Designing a minibinder for a putative dehydrogenase/reductase

The target is a putative dehydrogenase/reductase oxidoreductase protein.

Target sequence: MQQRPRHPSGLTRVSYPGFSAYAAAKAAVEMLSVYMARELGGRGITVNTIAPGAIATDFGGGLVRDDAEVNAQFAAMTALGRVGVPEDIGPMIASLLRDDNRWVTAQRIEVSGGQTI

Starting binder sequence: GGGFEYYQINIITYRVDDEKDLKLIEEYVNKIFAAKDDEEFEKLNKEFQKALKKISKKNKIDPQIKSFLKKLAKLYKILPKAGERTFDVPLP

Predicted complex (target, then binder):
């Protein structure tokens, strides 16, 4: 059984190659979306990135949904005081596609209940 | 979060005026977020992309959007390592 480091900063962020590539890829996706919005804007096409917060699903073995302590931790970090459910996301995306939102482009929109603000 | 509970969704869209189409999109997104594992997620996302093509008035994805989606696909191969699920809503 390998002993885990007590210093998380040394665990993943500085020396863990998989994590740095993930962070770079995420930043690249967000920037690529902005460039796409620029390139397609003249055709009336909008491009946005949606970043959901913690959602009570089967993801990660259902930990956020099922473990009361983990659920409470995310709820406490969230301005709206609860974790999300799938039905917090789908209607928002459908709404974004309506003509009323035609001036929303090149945005990264958190749909997170105000998680970690 | 340390759990990597994040999804990243790229929405490339005109407008969707048909209420039945909007409801179908809403329902697919809800189902995708409720998927129990990666296999179900991939199956639902494939179904969703087919539905999006039908909702689009064109059978072909625009070359600019197709080029963009190819670039995204390369980056998405890295994101699953961190437990994220990503999908696109390409409505030209």
């Amino acid at each position: 059984m390998q002993q885990r480091p007590r210093h998380p900063s040394g665990l993943t962020r500085v020396s863990y190659p998989g994590f740095s590539a993930y962070a770079a890829a995420k930043a690249a996706v967000e920037m690529l979306s902005v460039y796409m919005a620029r390139e397609l804007g003249g055709r009336g096409i909008t491009v946005n990135t949606i970043a959901p917060g913690a959602i009570a699903t089967d993801f990660g073995g259902g930990l956020v949904r099922d473990d009361a302590e983990v659920n409470a931790q995310f709820a406490a970090m969230t301005a709206l005081g609860r974790v999300g459910v799938p039905e917090d996301i789908g209607p928002m995306i459908a709404s974004l596609l309506r003509d009323d939102n035609r001036w929303v482009t090149a945005q990264r929109i958190e749909v997170s209940g105000g998680q970690t603000i | 979060g340390g759990g990597f509970e994040y999804y990243q969704i790229n929405i490339i869209t005109y407008r969707v005026d048909d209420e039945k189409d909007l409801k179908l999109i809403e329902e697919y997104v809800n189902k995708i977020f409720a998927a129990k594992d990666d296999e179900e997620f991939e199956k639902l996302n494939k179904e969703f992309q087919k539905a999006l093509k039908k909702i689009s008035k064109k059978n072909k994805i625009d070359p600019q959007i197709k080029s963009f989606l190819k670039k995204l696909a390369k980056l998405y191969k890295i994101l699953p390592k961190a437990g994220e699920r990503t999908f696109d809503v390409p409505l030209p």

All structures and binding effects described here are computed predictions, and none has been measured.

If we introduce Phe4→Arg/Glu19→Leu/Leu22→Asn into the starting binder, our first template, predicted binding holds steady. Loop residue 4 gives up only a marginal contact with target Phe59. In the first helix, Leu19 cannot keep the salt bridge to target Arg98, while Asn22 adds a hydrogen bond to the backbone of target Ala94. These changes may offset each other, and the template stays.

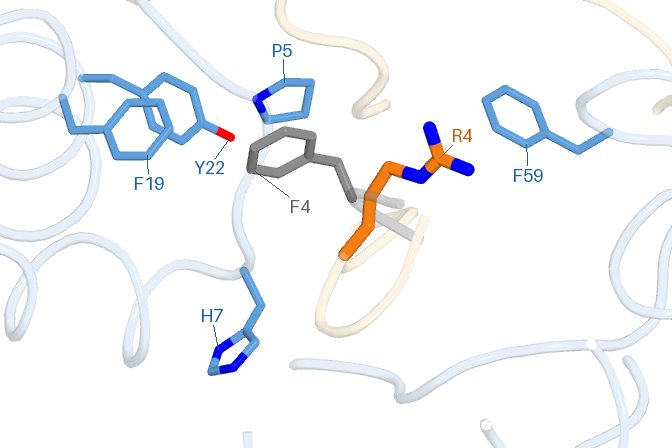
Phe4→Arg near target Phe19, Tyr22 and Phe59, with the old side chain gray, the new one orange and target residues blue. Only one of the repeated predictions is pictured each time, with dashes for its possible hydrogen bonds; some don't hold up in repeat predictions, and the text doesn't count them.

Under Phe4→Gly/Glu5→Pro/Phe33→Ile, predicted binding is better. Pro5 rests against target Phe59, which the glutamate only grazed, and its nonpolar ring plausibly suits that aromatic neighbor. In the first helix, the smaller Ile33 lets go of target Pro52 but keeps Ile55, Pro86 and Ile89, and binder Ala34 now meets target Pro86. Gly4 contributes little contact. We cannot divide the credit, and all three substitutions enter the new template.

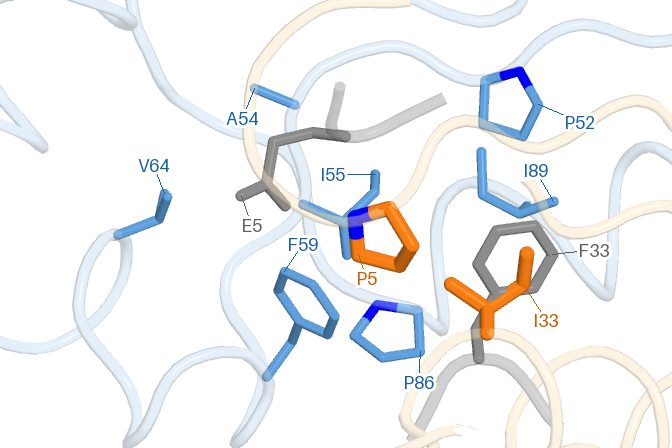
Phe33→Ile and Glu5→Pro with target Pro52, Ile55, Phe59, Pro86 and Ile89.

Glu19→Asp/Leu22→Phe/Ile65→Leu: a worse binder, by prediction. The shorter Asp19 loses the salt bridge to target Arg98, Phe22 loses target Ala94, and Leu65 in the third helix loses target Ile45. Since the salt bridge also vanished in the first step without a net cost, the poorer packing may matter more.

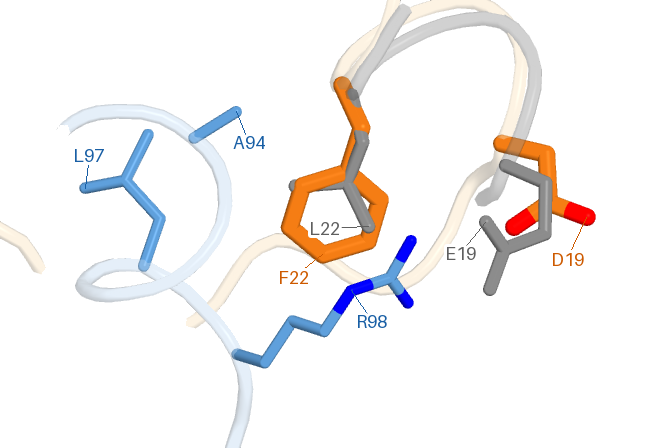
Leu22→Phe and Glu19→Asp beside target Ala94, Leu97 and Arg98.

One would expect the Gln8→Arg/Ile11→Thr/Glu26→Asn variant to bind about as tightly as the template, which is retained. Thr11, in the first strand, keeps the backbone pairing with target Asn48 while trading target Ile50 and Ile93 for Leu97. Threonine branches like isoleucine, which may help preserve the strand. Arg8 approaches the like charges of target Lys26 and Arg108, and Asn26 still lies against target Gly90 and Pro91.

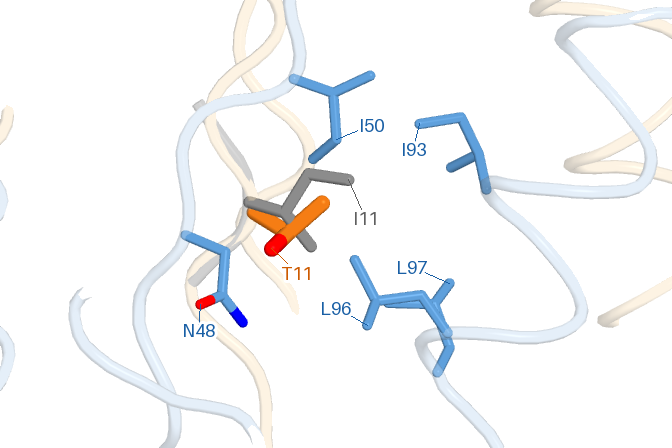
Ile11→Thr among target Asn48, Ile50, Ile93 and Leu97.

If we introduce Ile25→Glu/Ala35→Glu/Asp62→Gln/Lys71→Glu, predicted binding is far looser, and the binder cannot be placed reliably. Only the old contacts can guide us. Ile25 lay against target Leu97, a greasy setting unsuited to a carboxylate, and Asp62 formed a salt bridge with target Arg43 that neutral glutamine cannot. Lys71 touched target Leu32, while Ala35 was peripheral. The first two losses are plausible causes, but neither is isolated.

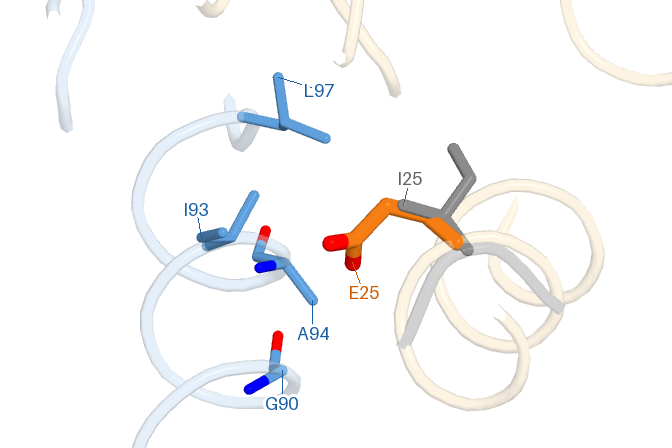
Ile25→Glu with target Gly90, Ile93, Ala94 and Leu97.

Under Tyr7→Trp/Leu22→Asn/Ala35→Leu/Leu79→Ile, predicted binding is much worse. The binder shifts, and the bulkier Trp7 meets target Phe59 instead of Pro52. Nearby, binder Gln8 and Asn10 lose their contacts with target Thr49. Asn22 only skims target Leu97, Leu35 finds no lasting partner, and Ile79 adds target Tyr22. Because Asn22 was tolerated earlier, a disturbed first strand is a reasonable suspect.

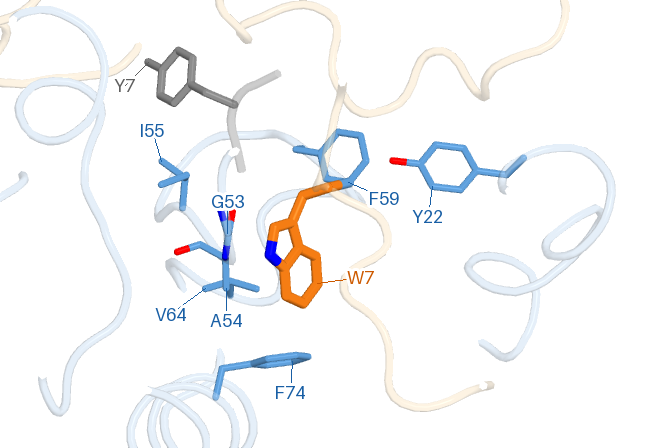
Tyr7→Trp near target Ile55, Phe59 and Val64, with the old binder laid onto the new pose.

Arg15→Ala/Glu19→Asn/Arg85→Glu: a far worse binder in the model. Arg15, in the loop after the first strand, reached target Arg98, Asp99 and Arg102 and formed a salt bridge with Asp99; alanine merely touches Asp99. Asn19 reduces its salt bridge with target Arg98 to a hydrogen bond, and Glu85 in the second strand leaves target Phe59. The binder shifts, perhaps because its long arginines helped hold it in place.

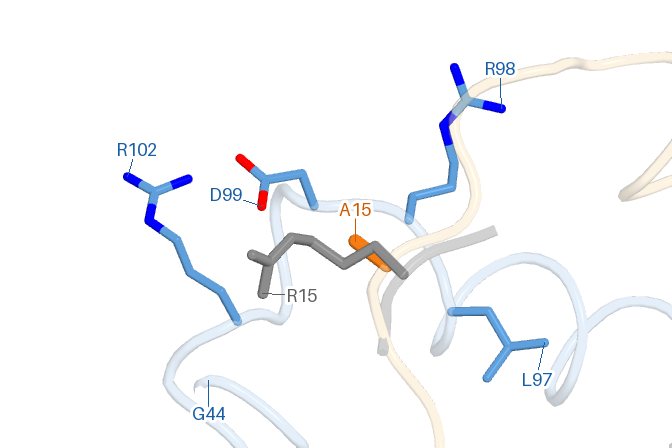
Arg15→Ala near target Leu97, Arg98, Asp99 and Arg102.

One would expect the Gln8→Ile/Val16→Ala/Lys71→Gln variant to bind about as well as the template, so nothing is carried forward. Ile8 moves from target Thr49 to Lys26, and Gln71 still touches target Leu32. Ala16 loses side-chain contact with target Leu97 but keeps the backbone hydrogen bond to it, which may be what matters most at this loop position.

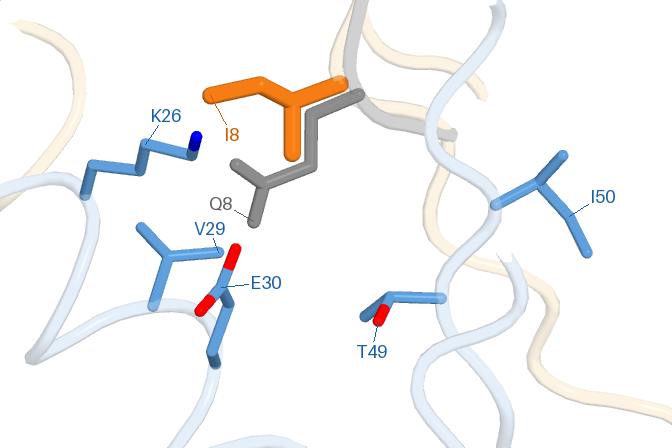
Gln8→Ile near target Lys26, Val29 and Thr49.

If we introduce Gln8→Tyr/Glu26→Lys/Leu79→Ala, predicted binding stays level and the template stands. Tyr8 hydrogen-bonds to target Lys26 and spreads over Thr49 and Ala51, possibly making up for Ala79 losing target Ala25. Binder Lys26 covers target Gly90 and Pro91 as glutamate did, suggesting that charge matters little there.

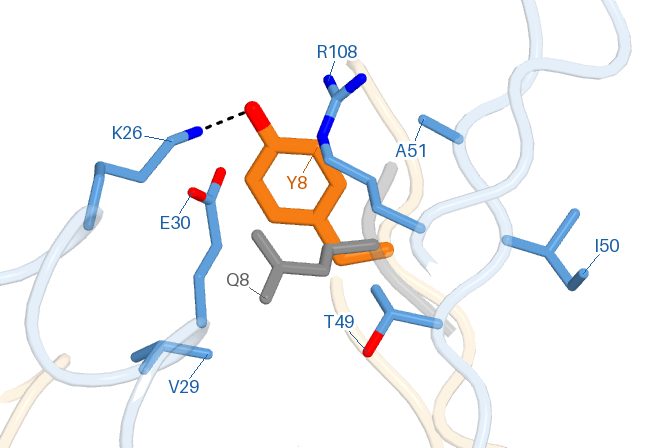
Gln8→Tyr beside target Lys26, Thr49 and Ala51.

Under Ile11→Leu/Leu22→Lys/Asn30→Ala/Asp62→Leu, predicted binding is far worse, with no dependable bound arrangement. Ala30 cannot make the asparagine's hydrogen bond to the backbone of target Gly90, and Leu62 cannot pair with target Arg43. Lys22 brings positive charge to a position that lay against target Arg98, while Leu11 changes the shape that fitted target Ile50 and Ile93. Any of these could contribute.

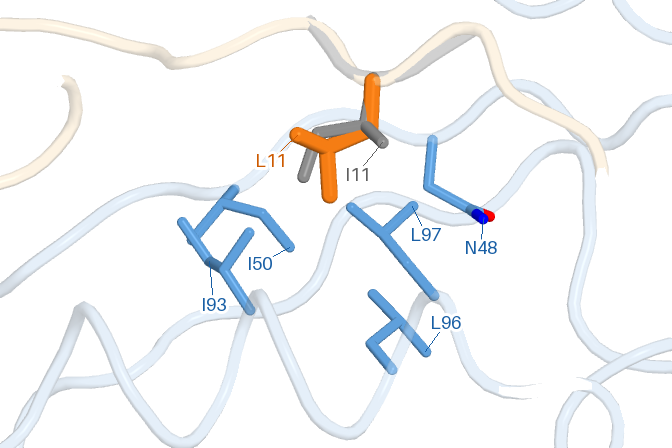
Ile11→Leu with target Asn48, Ile50 and Ile93.

Tyr14→Arg/Gln64→Leu/Ala82→Phe/Pro92→Ser: a better predicted binder. In the third helix, Phe82 reaches target Gly18, Phe19 and Tyr22, an aromatic patch that alanine left uncovered. Leu64 trades a hydrogen bond with target Arg43 for packing against it, and keeps target Leu40. Arg14 and Ser92 make only glancing contacts, while binder Arg15 exchanges its salt bridge with target Asp99 for a hydrogen bond to Thr46. The added nonpolar packing is a likely explanation, and all four substitutions join the template.

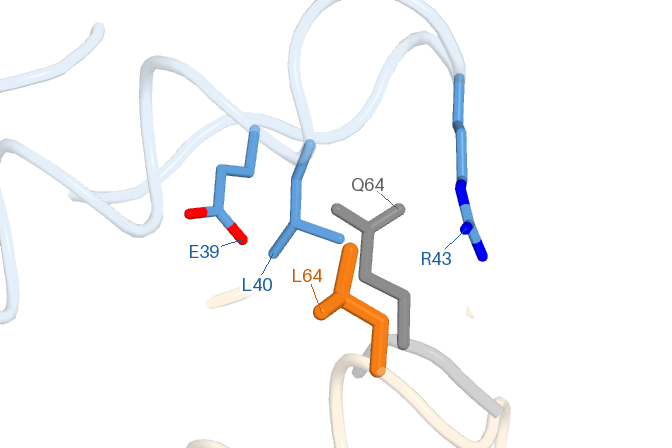
Gln64→Leu beside target Glu39, Leu40 and Arg43.

One would expect the Gln8→Glu/Glu19→Phe/Leu22→Tyr/Leu72→Glu variant to bind far more weakly than the template. Glu72 puts charge where leucine fitted against target Val29 and Leu32, and largely withdraws. Glu8 leaves target Thr49 and Phe19 leaves target Arg98, though Tyr22 keeps the leucine's partners. The first strand also slips out of register, with binder Ile11 replacing Ile9 opposite target Ile50. Losing the third helix's hydrophobic grip may encourage this shift.

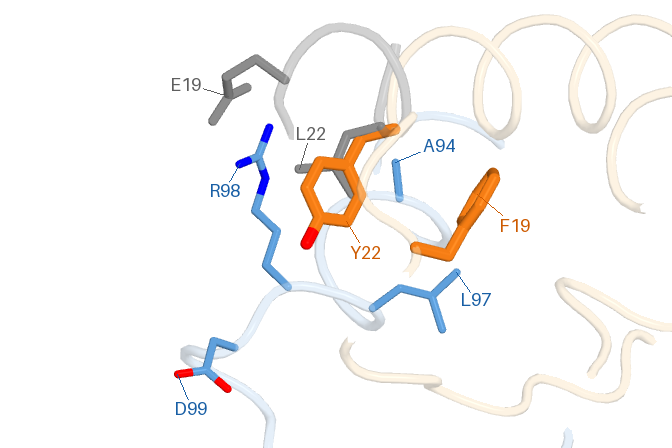
Leu22→Tyr and Glu19→Phe near target Ala94, Leu97 and Arg98.

If we introduce Gln8→Met/Phe68→Tyr/Lys71→Arg, predicted binding is steady, and we keep the template. In the third helix, Tyr68 retains target Leu32 and Met36, losing Leu40 but giving its hydroxyl to Glu39. Met8 adds target Lys26 and Val29, while Arg71 loosens from target Leu32. These trades seem to balance.

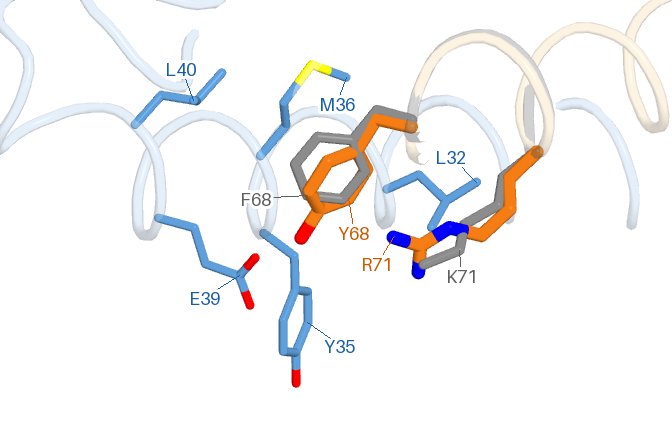
Phe68→Tyr and Lys71→Arg with target Leu32, Met36, Glu39 and Leu40.

Under Gly4→Leu/Arg15→Asp/Phe82→Met, predicted binding is worse. Asp15 loses the arginine's hydrogen bonds to target Thr46 and the Leu96 backbone, and sets a negative charge beside target Asp99. Met82 keeps target Phe19 and Tyr22 but not Gly18. These losses apparently outweigh the new contacts of Leu4 with target Ala54, Val64 and Phe74.

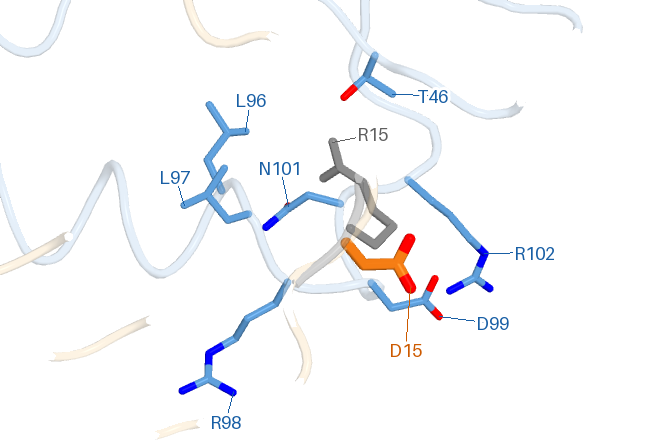
Arg15→Asp among target Thr46, Leu96, Asp99 and Arg102.

Tyr6→Phe/Gln8→Lys/Ile33→Met/Leu64→Lys: a worse binder, as modelled. Lys64 replaces packing on target Leu40 and Arg43 with a like charge near that arginine. Lys8 pairs with target Glu30 but also approaches Lys26 and Arg108. Met33 swaps target Ile55 for Pro52, and Phe6 loses only faint contacts. As arginine was tolerated at binder position 8, repulsion at position 64 is the likelier problem.

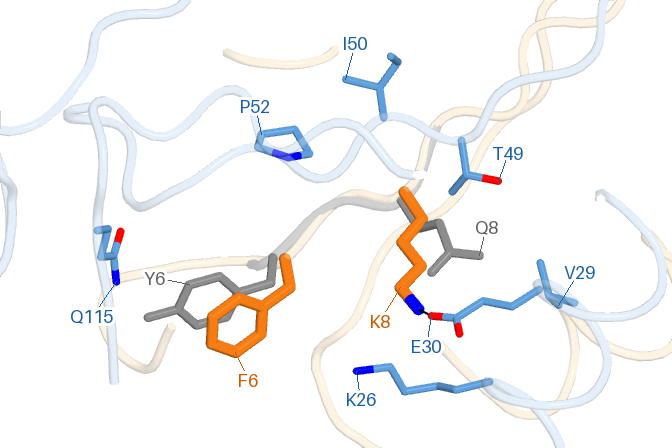
Gln8→Lys and Tyr6→Phe near target Lys26, Glu30, Thr49 and Pro52.

One would expect the Pro5→Phe/Arg14→Tyr/Ile33→Met/Phe82→Ala variant to bind more weakly than the template. Ala82 uncovers the patch around target Phe19 and Tyr22, Phe5 leaves target Phe59 for Phe74, and Met33 again misses target Ile55. Tyr14 regains target Ile45. The result fits a role for the packing added in earlier steps, without singling out a residue.

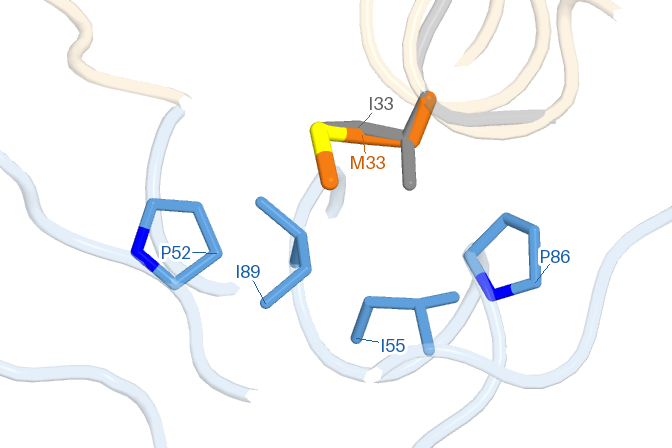
Ile33→Met with target Pro52, Ile55, Pro86 and Ile89.

If we introduce Arg14→Met/Glu19→Arg/Asp62→Asn, the model gives looser binding. Arg19 and Asn62 give up the salt bridges to target Arg98 and Arg43, respectively, and binder Leu64 also loses Arg43. Met14, like the arginine before it, makes little contact. Releasing both target arginines together probably explains the decline.

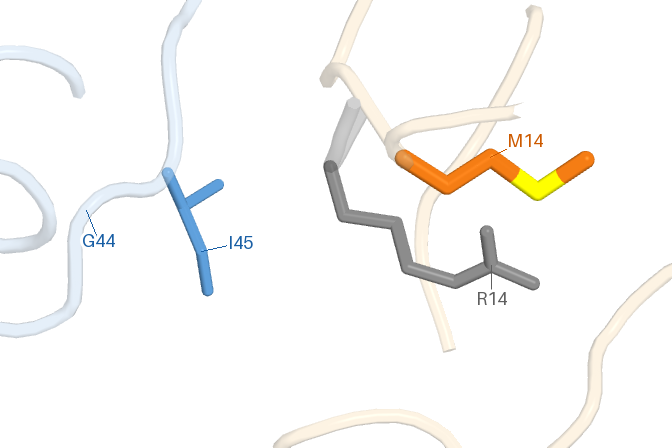
Arg14→Met near target Gly44 and Ile45.

The best design is therefore the template carrying Phe4→Gly/Glu5→Pro/Phe33→Ile and Tyr14→Arg/Gln64→Leu/Ala82→Phe/Pro92→Ser. It is predicted to bind far better than the starting binder, with a confidently modelled interface.

Final binder sequence: GGGGPYYQINIITRRVDDEKDLKLIEEYVNKIIAAKDDEEFEKLNKEFQKALKKISKKNKIDPLIKSFLKKLAKLYKILPKFGERTFDVPLS

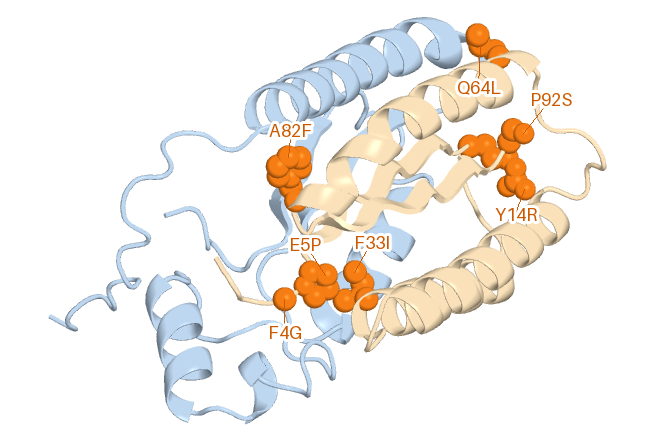
The whole final complex, with the target pale blue, the binder pale orange and side chains that differ from the start as orange spheres.

The predictions favor a binder strand in which Ile9, Ile11 and Thr13 pair with the backbone of target Ile50, Asn48 and Thr46, flanked by nonpolar helical faces. On one side, binder Leu22, Ile25, Val29 and Ile33 cover the target helix bearing Ile89, Ile93 and Leu97. On the other, Leu64, an aromatic residue at 68, Leu72 and Leu75 follow the target helix from Leu40 to Ala28. The best design also has Phe82 against target Phe19 and Tyr22, and Pro5 against target Phe59.

Among the binder's polar residues, the predictions favor keeping Arg15 near target Thr46 and Asp99, Asn30 at the backbone of target Gly90, and Asp62 opposite target Arg43. Glu19 pairs with target Arg98 but appears less essential, and binder positions 8, 26 and 71 accept several side chains. The models argue against acids at hydrophobic binder positions 25 and 72, a negative charge beside target Asp99, a positive one beside target Arg43, and possibly extra bulk at binder position 7. Since every step combines substitutions, each of these preferences remains an inference.